# Antibody Fv Mutations Against a C2 Domain-Containing Protein

## The target surface and the starting design

The face of the target that the binder covers is mixed. Greasy side chains (phenylalanine, tyrosine, valine, leucine and proline) lie beside an arginine and several acidic residues, so both nonpolar packing and charge pairing are available. The target is a C2 domain-containing protein from *Putridiphycobacter roseus*, and the sequence used may be one domain of it. The binder is an antibody Fv, a heavy and a light variable domain.

Structures and binding effects alike are computed here; none has been measured.

Target sequence: MFTACQKKGCQTIYAINYSPSAEKQDGSCIYYTKGNISKIELSNFPKMDLNNEPWDADSPADIFIRYTDSMDVVKYQTAELVDVNDVVSWIFPLPIGFNKNEGVVYFKVYEADDFTVESMGIIPLDFDAYMHEANNELNKYPDSIMVSQDEIELKIFVDWTV

Starting design, heavy and light chains: VH: QVQLQESGGDLVKPGGSLRLSCAASGFTDNYGYSNWVRQAPGKGLEWLSSIWWDGSYINYADSVKGRFTISRDNAKNSLYLQMNSLRAEDTAVYYCARESFEQGIGGELAYWGQGTLVTVSS VL: QSALTQPPSASGSPGQSVTISCTGTSSGGGGLEFVSWYQQHPGKAPKLMIYEVSKRPSGVPDRFSGSKSGNTASLTVSGLQAEDEADYFCSSLAGARRAVFGGGTKLTVL

Predicted structure:
């Protein structure tokens, strides 16, 4: 063999142990395959309900979020934040973990008043899109993920782990 | 197994005070809301109060606001209800109840104690 | 005074299906997304049978089912058995984690 010894290593640029000097992929790549949600920020939400009527004309909305897995099983629900009118956040007091290949998760955002709880919207998120070998290598393992649907904007803070 | 156990129910005169306790055991976490719910004899269920697991959010029904105080001690896995200015209409069985994310149930009362009787009578 | 209206009683024979209604005051249906149903035998604590309209906790038989239409939620008990004789309460979640309970329905198995 005229090249008896090729340098082997991880050639995948977004792997934790990427080796730019590797000449042959040897299956040694290490990836973050898990993470924990540490914080959620709500930076925007609709001023009108699904029937295009104001939630509460005299005060800001009271808001909470349910986090569900792909089977619609609730994994976490936030406390209600009263009279939300600015960017607000929920700090997760316990690690709310996710794993690679668990499918799409949902952030269900609700408005609550003294008499009813109504859905503001449901935001899907696929954490795998930030862990996999995609054609687009931008923004893998980001510290935070911005998601939006309709007028709801959430920033999901993530601590990635192996 | 998981268990909620209320204690402290008693006979008390109108205007009196009473403190109820609820001990939790066997839970793998204390996350979510803990609640007090009462049921007058032969009547339906009435939600009274809730407290977030870290004490940061507390809510009361209008019927008890200003008279009852909910609190918790996570080191003792205990929930409390201080009841002041008691009235005859406060006569009821008092239950503690809580959510469980172990079953994927949030916002609903998955676990209940067996109740403790409070009687308010002259 | 409850904002959720239930019939005071219902009855059926063993093996039949019985439906208990729970009617709210909301025309938008939003509050009914969190309807739950509780079973209470005499002298016992309530037991959660249905949550989020139609979901069953672990250990609840699938002959208990829930649904909603407009501002009315329904609990259906199929294959009625003697131990199903109990009081049934619907509940809806309101803001600030306030629960609202219906007045209850006494189910009699004939």
């Amino acid at each position: 063999m005229f090249t008896a010894c090729q340098k082997k290593g991880c050639q995948t640029i977004y792997a934790i142990n990427y080796s730019p000097s590797a000449e042959k992929q040897d299956g040694s790549c290490i990836y973050y395959t898990k993470g924990n949600i540490s914080k959620i920020e709500l930076s925007n939400f609709p001023k009108m309900d699904l029937n295009n009527e104001p939630w509460d004309a005299d005060s800001p909305a009271d808001i909470f979020i349910r986090y569900t897995d792909s089977m619609d099983v609730v994994k976490y629900q936030t406390a209600e934040l009263v009279d939300v009118n600015d960017v607000v956040s929920w700090i997760f007091p316990l690690p709310i973990g996710f794993n690679k290949n668990e499918g799409v998760v949902y952030f269900k955002v609700y408005e609550a008043d003294d008499f009813t709880v109504e859905s503001m919207g449901i935001i899907p998120l696929d954490f795998d899109a930030y862990m996999h070998e995609a054609n687009n290598e931008l923004n893998k393992y980001p510290d935070s993920i911005m998601v939006s649907q309709d007028e709801i904007e959430l920033k999901i803070f993530v601590d990635w782990t192996v | 197994q998981v268990q909620l156990q209320e204690s402290g129910g008693d006979l008390v005169k109108p205007g009196g005070s009473l403190r109820l306790s609820c001990a939790a055991s066997g839970f793998t976490d204390n996350y979510g809301y803990s609640n007090w719910v009462r049921q007058a004899p032969g009547k339906g269920l009435e939600w009274l109060s809730s407290i977030w697991w870290d004490g940061s959010y507390i809510n009361y029904a209008d019927s008890v606001k200003g008279r009852f105080t909910i609190s918790r001690d996570n080191a003792k896995n205990s929930l409390y209800l201080q009841m002041n200015s008691l009235r005859a209409e406060d006569t009821a069985v008092y239950y503690c109840a809580r959510e469980s994310f172990e079953q994927g149930i949030g916002g609903e009362l998955a676990y209940w104690g067996q109740g403790t009787l409070v009687t308010v009578s002259s | 005074q409850s904002a959720l209206t239930q019939p005071p009683s219902a009855s059926g024979s063993p093996g039949q299906s019985v439906t208990i209604s729970c009617t709210g005051t909301s025309s938008g249906g939003g509050g009914l997304e969190f309807v739950s149903w509780y079973q209470q035998h005499p002298g016992k604590a309530p037991k959660l049978m249905i949550y989020e309209v139609s979901k069953r906790p672990s250990g609840v038989p699938d002959r208990f089912s829930g649904s909603k239409s407009g501002n009315t939620a329904s609990l259906t008990v199929s294959g009625l058995q003697a131990e199903d004789e109990a009081d049934y309460f619907c509940s809806s979640l309101a803001g600030a984690r306030r629960a609202v309970f219906g007045g209850g329905t006494k189910l009699t198995v004939l």

Residues are numbered sequentially along each chain, not by an antibody numbering scheme.

In the starting model, heavy Tyr31 hydrogen-bonds to target Tyr76 and packs against Tyr76 and Leu94. Heavy Trp52 and Tyr57 cover Thr78, Ala79 and Glu80, Trp53 rests on Pro93, and Phe101 sits over Val74, Tyr76 and Gln77. On the light chain, Phe34 fills a site formed by target Phe64, Arg66, Tyr110 and Val117. Light Glu52 and heavy Glu108 form salt bridges with Arg66, while light Lys55 pairs with Asp72. Each variant below is compared with the parent, the best design so far.

## Heavy Y31F, light G31N and light E52Y

The triple mutation heavy Y31F, light G31N and light E52Y is predicted to be strongly unfavorable for binding relative to the parent. In the parent, heavy Tyr31 contacts target Tyr76 and Leu94, light Gly31 grazes Thr116 and Val117, and light Glu52 pairs with Arg66 while lying near the like-charged Asp72. The variant's model is too uncertain to show what replaces these contacts. One likely contributor is light Tyr52, which has no negative charge to offer Arg66, but the three mutations cannot be separated. The parent stays unchanged.

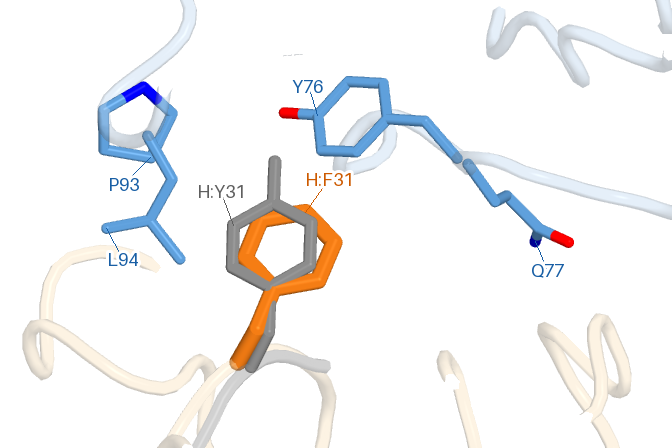
Heavy Y31F laid onto the parent's pose near target Tyr76, Gln77, Pro93 and Leu94, with the old side chain gray, the new one orange and target residues blue. The close-ups each come from a single predicted structure, whose polar contacts are dashed; the text follows the consensus of the predictions, so the two can differ.

## Heavy W52Q, heavy G104L and light R97D

When heavy W52Q, heavy G104L and light R97D are introduced together into the parent, predicted binding to the target is greatly weakened. Heavy Trp52 had packed on target Thr78 and Ala79, and heavy Gly104 had lightly touched Val73 and Val74. Light Arg97 had packed on Gln77 and Glu80, with its backbone hydrogen-bonded to Glu80. No reliable arrangement emerges for the new residues. Placing an aspartate near Glu80 probably adds repulsion, though any of the three mutations could contribute. None is kept.

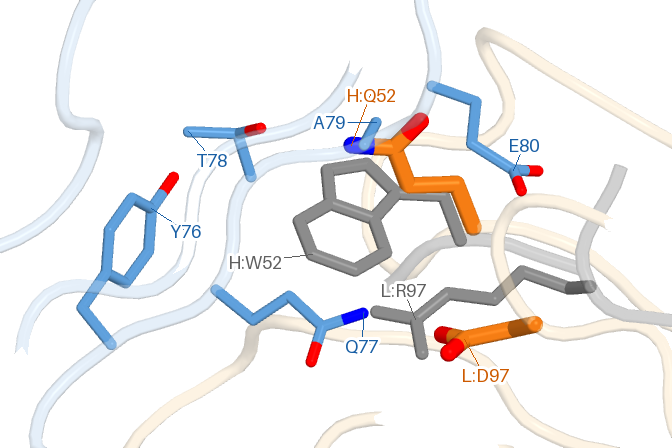
Heavy W52Q and light R97D laid onto the parent's pose, with target Tyr76, Gln77, Thr78, Ala79 and Glu80.

## Light S26W

What the light S26W variant does to predicted binding, relative to the parent, is essentially nothing. Ser26 makes only slight contact with target Thr116, at the edge of the interface. Trp26 reaches further and packs on both Phe115 and Thr116. The added aromatic contact therefore brings no predicted gain, and the contacts do not show what offsets it. The parent keeps Ser26.

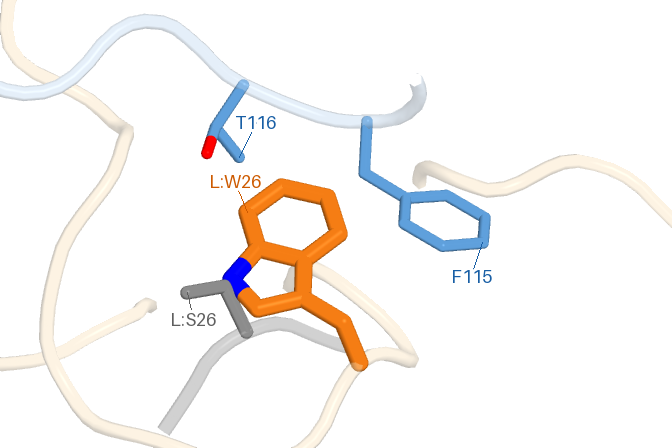
Light S26W beside target Phe115 and Thr116.

## Light R98G

The verdict on light R98G is essentially unchanged predicted binding compared with the parent. Arg98 lies near target Asp114 but makes only minor contact there, and Gly98 makes no lasting contact at all. Two neighboring hydrogen bonds also disappear from the model: the one between the backbones of light Gly95 and target Asp113, and the one from the backbone of light Arg97 to Glu80. The opposite charges of Arg98 and Asp114 appear to contribute little in this parent, probably because the two are not closely paired. Arg98 stays.

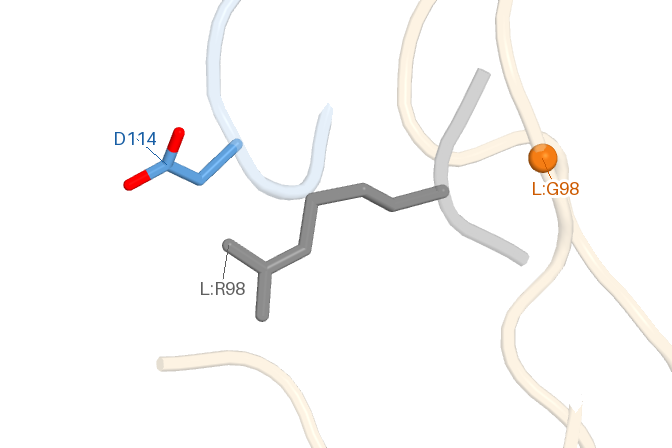
Light R98G near target Asp114.

## Light F34Y

Against the target, light F34Y makes for a much worse predicted binder than the parent. Phe34 packs on target Phe64, Arg66, Tyr110 and Val117, a largely nonpolar setting in the middle of the light-chain contact. Tyrosine keeps the ring and adds only a hydroxyl, yet its placement can no longer be modelled with confidence. The likely reason is that a polar group fits poorly among these greasy neighbors. Phe34 is retained.

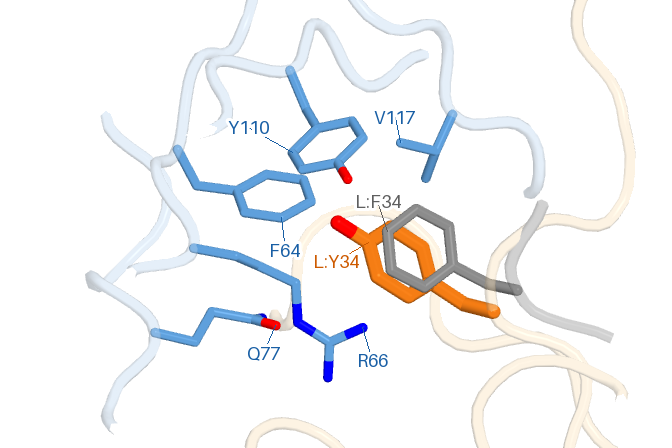
Light F34Y with target Phe64, Arg66, Gln77, Tyr110 and Val117.

## Light G30Y, light E52F and light A94K

Relative to the parent, the combination of light G30Y, light E52F and light A94K makes the antibody a far poorer predicted binder of the target. Gly30 had brushed Glu118, Glu52 had held its salt bridge with Arg66, and Ala94 had packed on Phe115. The model gives no trustworthy picture of the replacements. Phenylalanine at light 52 cannot pair with the charge on Arg66, which may explain part of the loss, but the shares of the other two mutations remain unknown. All three are dropped.

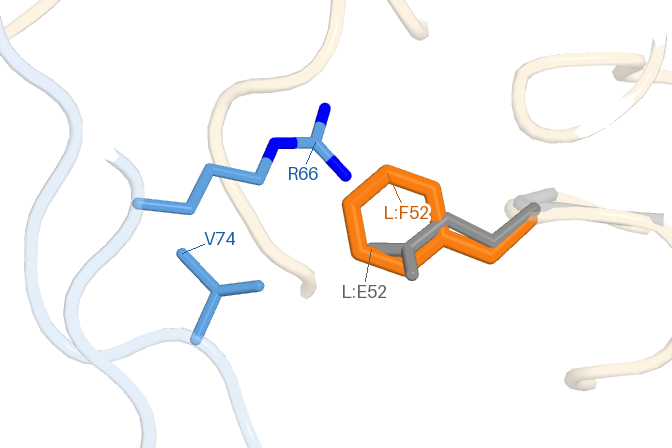
Light E52F laid onto the parent's pose near target Arg66 and Val74.

## Heavy Y31V

Heavy Y31V is predicted to be neutral for binding, about level with the parent. Tyr31 had hydrogen-bonded to target Tyr76 and packed on Tyr76 and Leu94. Val31 loses the hydrogen bond but still packs on both residues. The retained nonpolar contact probably compensates for the missing hydroxyl and ring. As there is no clear gain, Tyr31 remains in the parent.

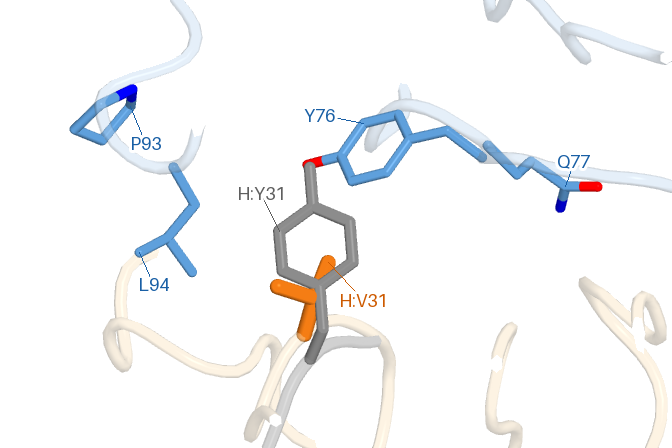
Heavy Y31V beside target Tyr76, Gln77, Pro93 and Leu94.

## Light K55P

When light K55P is introduced into the parent, predicted binding to the target is weakened, though less drastically than in the poorest variants so far. Lys55 forms a salt bridge with target Asp72, and its side chain also hydrogen-bonds to that residue's backbone. The position of Pro55 is not confidently resolved. Proline is uncharged, so the loss of the partner for Asp72 is the simplest explanation. Lys55 is kept.

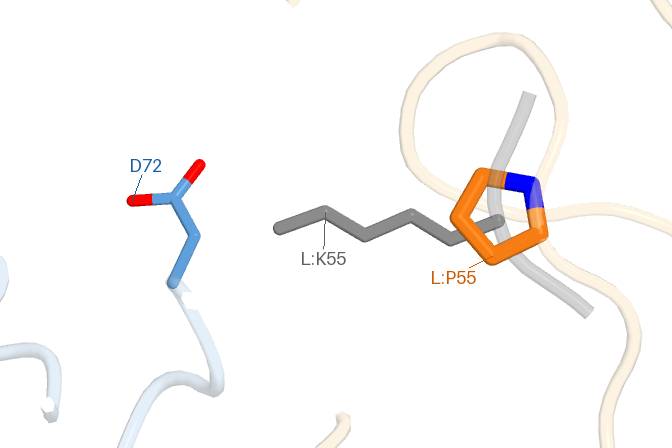
Light K55P near target Asp72.

## Light L93K

What the light L93K variant does to predicted binding, relative to the parent, is improve it by a large margin. Leu93 packs on target Val117, and Lys93 still does so, presumably through the nonpolar part of its long side chain. Elsewhere, the side chain of heavy Tyr31 now hydrogen-bonds to the backbone of Leu94, and the backbones of heavy Gly104 and target Val74 form a hydrogen bond. The salt bridge from heavy Glu108 to Arg66 is lost. Lys93 gains no listed charge pair, so its own contacts do not explain the size of the improvement. L93K is carried forward and defines the new parent.

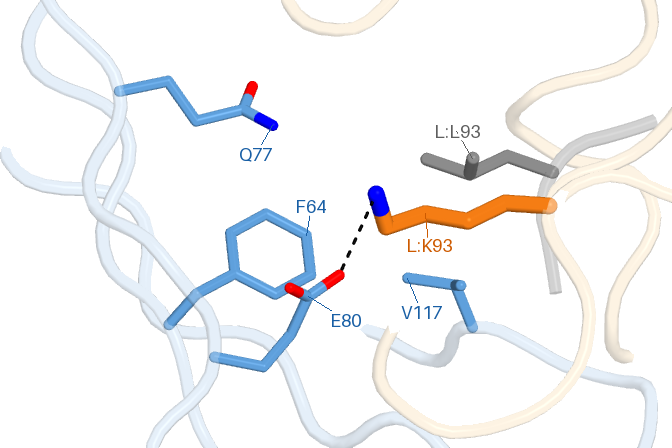
Light L93K with target Phe64, Gln77, Glu80 and Val117.

## Heavy G104S

The verdict on heavy G104S is much reduced predicted binding against the new parent. Gly104 shares a backbone-to-backbone hydrogen bond with target Val74; Ser104 loses it and only skims that residue. Heavy Tyr31 also loses its hydrogen bond to the backbone of Leu94, and light Gly95 its backbone link to Asp113. There are gains: heavy Asp29 packs on Leu94, heavy Glu108 regains its salt bridge with Arg66, and light Lys55 hydrogen-bonds to the backbone of Asp72. They do not make up the predicted deficit. Even a small side chain seems to be poorly accommodated at heavy 104. Glycine stays.

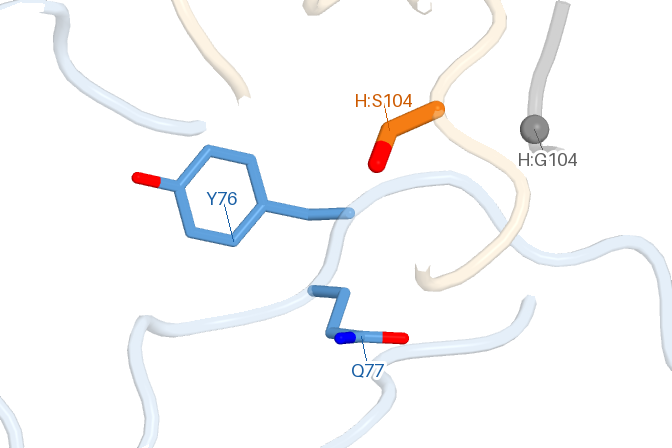
Heavy G104S, with the old binder laid onto the new pose, near target Tyr76 and Gln77.

## Heavy G104F

Against the target, heavy G104F makes for a far worse predicted binder than the parent. The mutation replaces the same glycine, whose backbone bonds to that of Val74, with a large aromatic residue. The resulting pose is too uncertain to assign any new contact. Bulk is the likely problem, in keeping with the result for serine. Gly104 is again retained.

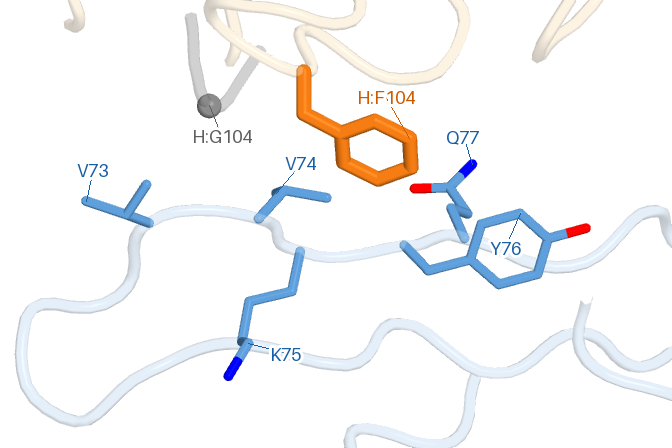
Heavy G104F laid onto the parent's pose among target Val73, Val74, Lys75, Tyr76 and Gln77.

## Heavy W53F, light G31R and light E52R

Relative to the parent, heavy W53F, light G31R and light E52R together make the antibody a much poorer predicted binder of the target. Heavy Trp53 had packed on Pro93, light Gly31 had lightly touched the stretch from Phe115 to Glu118, and light Glu52 had paired with Arg66. The model cannot place the three new side chains dependably. At light 52, arginine would set positive charge against positive charge, a plausible source of harm, although the mutations were not tested apart. The parent is unchanged.

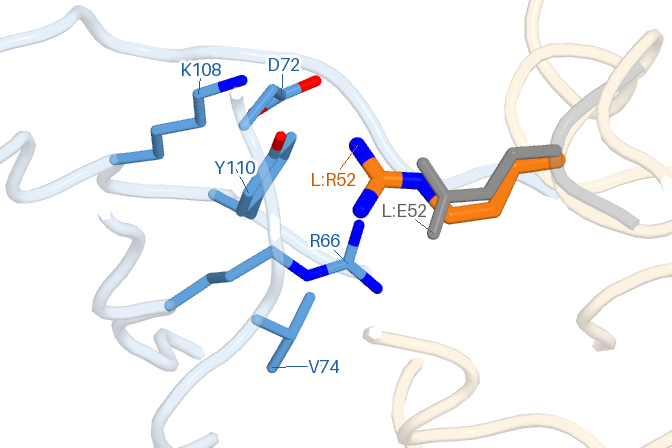
Light E52R laid onto the parent's pose near target Arg66, Asp72, Val74, Lys108 and Tyr110.

## Heavy Y31D

Heavy Y31D is predicted to be highly unfavorable for binding relative to the parent. Tyr31 packs on target Tyr76 and Pro93 and hydrogen-bonds to the backbone of Leu94, whereas Asp31 holds no stable contact. Heavy Trp53 also comes away from Pro93, and the backbone bond between heavy Gly104 and Val74 is lost. Light Glu52 no longer sits close to the like-charged Asp72, but that relief does not rescue the variant. A charged side chain probably suits this mostly nonpolar patch badly. Tyr31 remains.

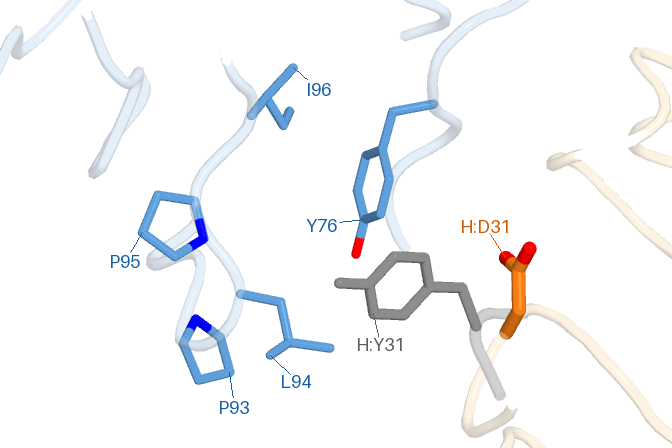
Heavy Y31D near target Tyr76, Pro93, Leu94, Pro95 and Ile96.

## Heavy G104P, light K55L and light A96P

When heavy G104P, light K55L and light A96P are introduced into the parent, predicted binding to the target is severely weakened. Gly104 had supplied its backbone bond to Val74, Lys55 its salt bridge with Asp72, and light Ala96 its packing on Glu80. None of the replacements can be located with confidence. Leucine at light 55 leaves Asp72 without its charged partner, which may be part of the cause, but the combination hides each mutation's share. All three are set aside.

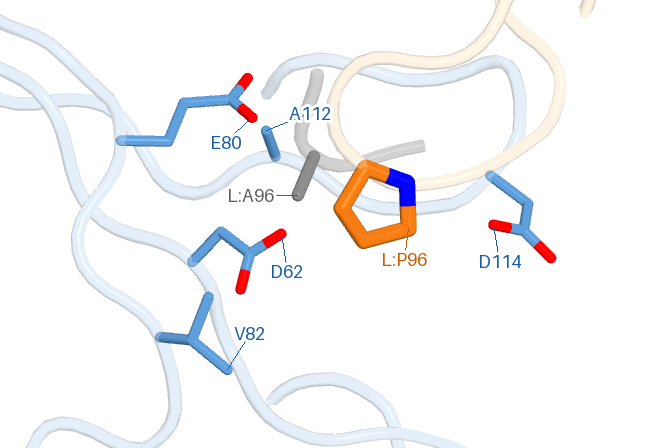
Light A96P near target Asp62, Glu80, Val82, Ala112 and Asp114.

## Light G29S, light G31V and light E52D

What the light G29S, light G31V and light E52D variant does to predicted binding, relative to the parent, is improve it clearly. Gly29 had no lasting target contact, while Ser29 hydrogen-bonds to Glu118. Gly31 had only grazed the target, while Val31 packs on Thr116. Asp52 keeps the salt bridge with Arg66 and is no longer listed close to Asp72. One contact is lost, the packing of light Lys93 on Val117. The new polar and nonpolar contacts plausibly outweigh that loss, but no single mutation can claim the gain. All three join L93K in the parent.

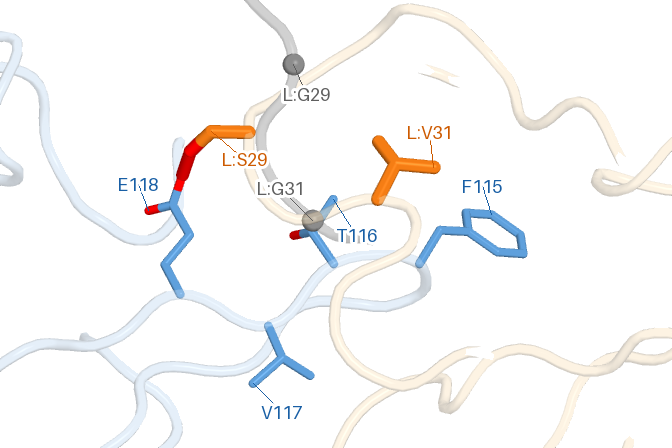
Light G31V and light G29S with target Phe115, Thr116, Val117 and Glu118.

## The final design

The best design overall is this last variant, which carries light G29S, G31V, E52D and L93K. It is predicted to bind far better than the starting design, and its modelled interface is moderately confident.

Final design, heavy and light chains: VH: QVQLQESGGDLVKPGGSLRLSCAASGFTDNYGYSNWVRQAPGKGLEWLSSIWWDGSYINYADSVKGRFTISRDNAKNSLYLQMNSLRAEDTAVYYCARESFEQGIGGELAYWGQGTLVTVSS VL: QSALTQPPSASGSPGQSVTISCTGTSSGSGVLEFVSWYQQHPGKAPKLMIYDVSKRPSGVPDRFSGSKSGNTASLTVSGLQAEDEADYFCSSKAGARRAVFGGGTKLTVL

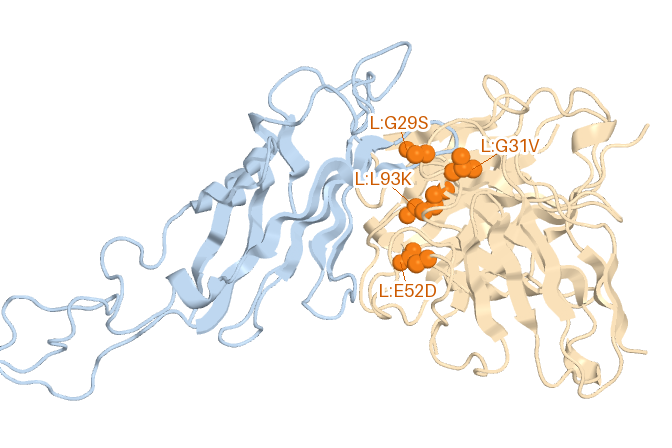
The whole final complex, with the target pale blue, the binder pale orange and the side chains that differ from the start shown as orange spheres.

## What this target wants from a binder

The predictions favor a nonpolar contact from heavy 31 against target Tyr76 and the Leu94 region. Tyrosine and valine are predicted to be equivalent in the starting background, while aspartate is strongly disfavored in the later one. Heavy 104 is best left as glycine: serine and phenylalanine each do badly alone, and leucine and proline appear only in poor combinations. The heavy-chain aromatics Trp52, Trp53, Tyr57 and Phe101 supply much of the remaining packing, though none was tested alone.

On the light chain, phenylalanine is favored at position 34, where even an added hydroxyl is costly in the model. Position 52 appears to want an acid facing Arg66. Aspartate belongs to an improved combination, while tyrosine, phenylalanine and arginine occur only in poor ones, so this lesson stays tentative. Lysine suits position 55, opposite Asp72; proline is predicted to be worse, and leucine fails in company. Lysine at 93 is strongly favored, for reasons the contacts leave open.

Serine at light 29 and valine at light 31 are promising near Thr116 and Glu118, but only as a set with Asp52. At the rim, more contact is not automatically better: tryptophan at light 26 adds packing without a predicted benefit. The main things to avoid are bulk at heavy 104, negative charge at heavy 31, polarity at light 34 and the loss of positive charge at light 55.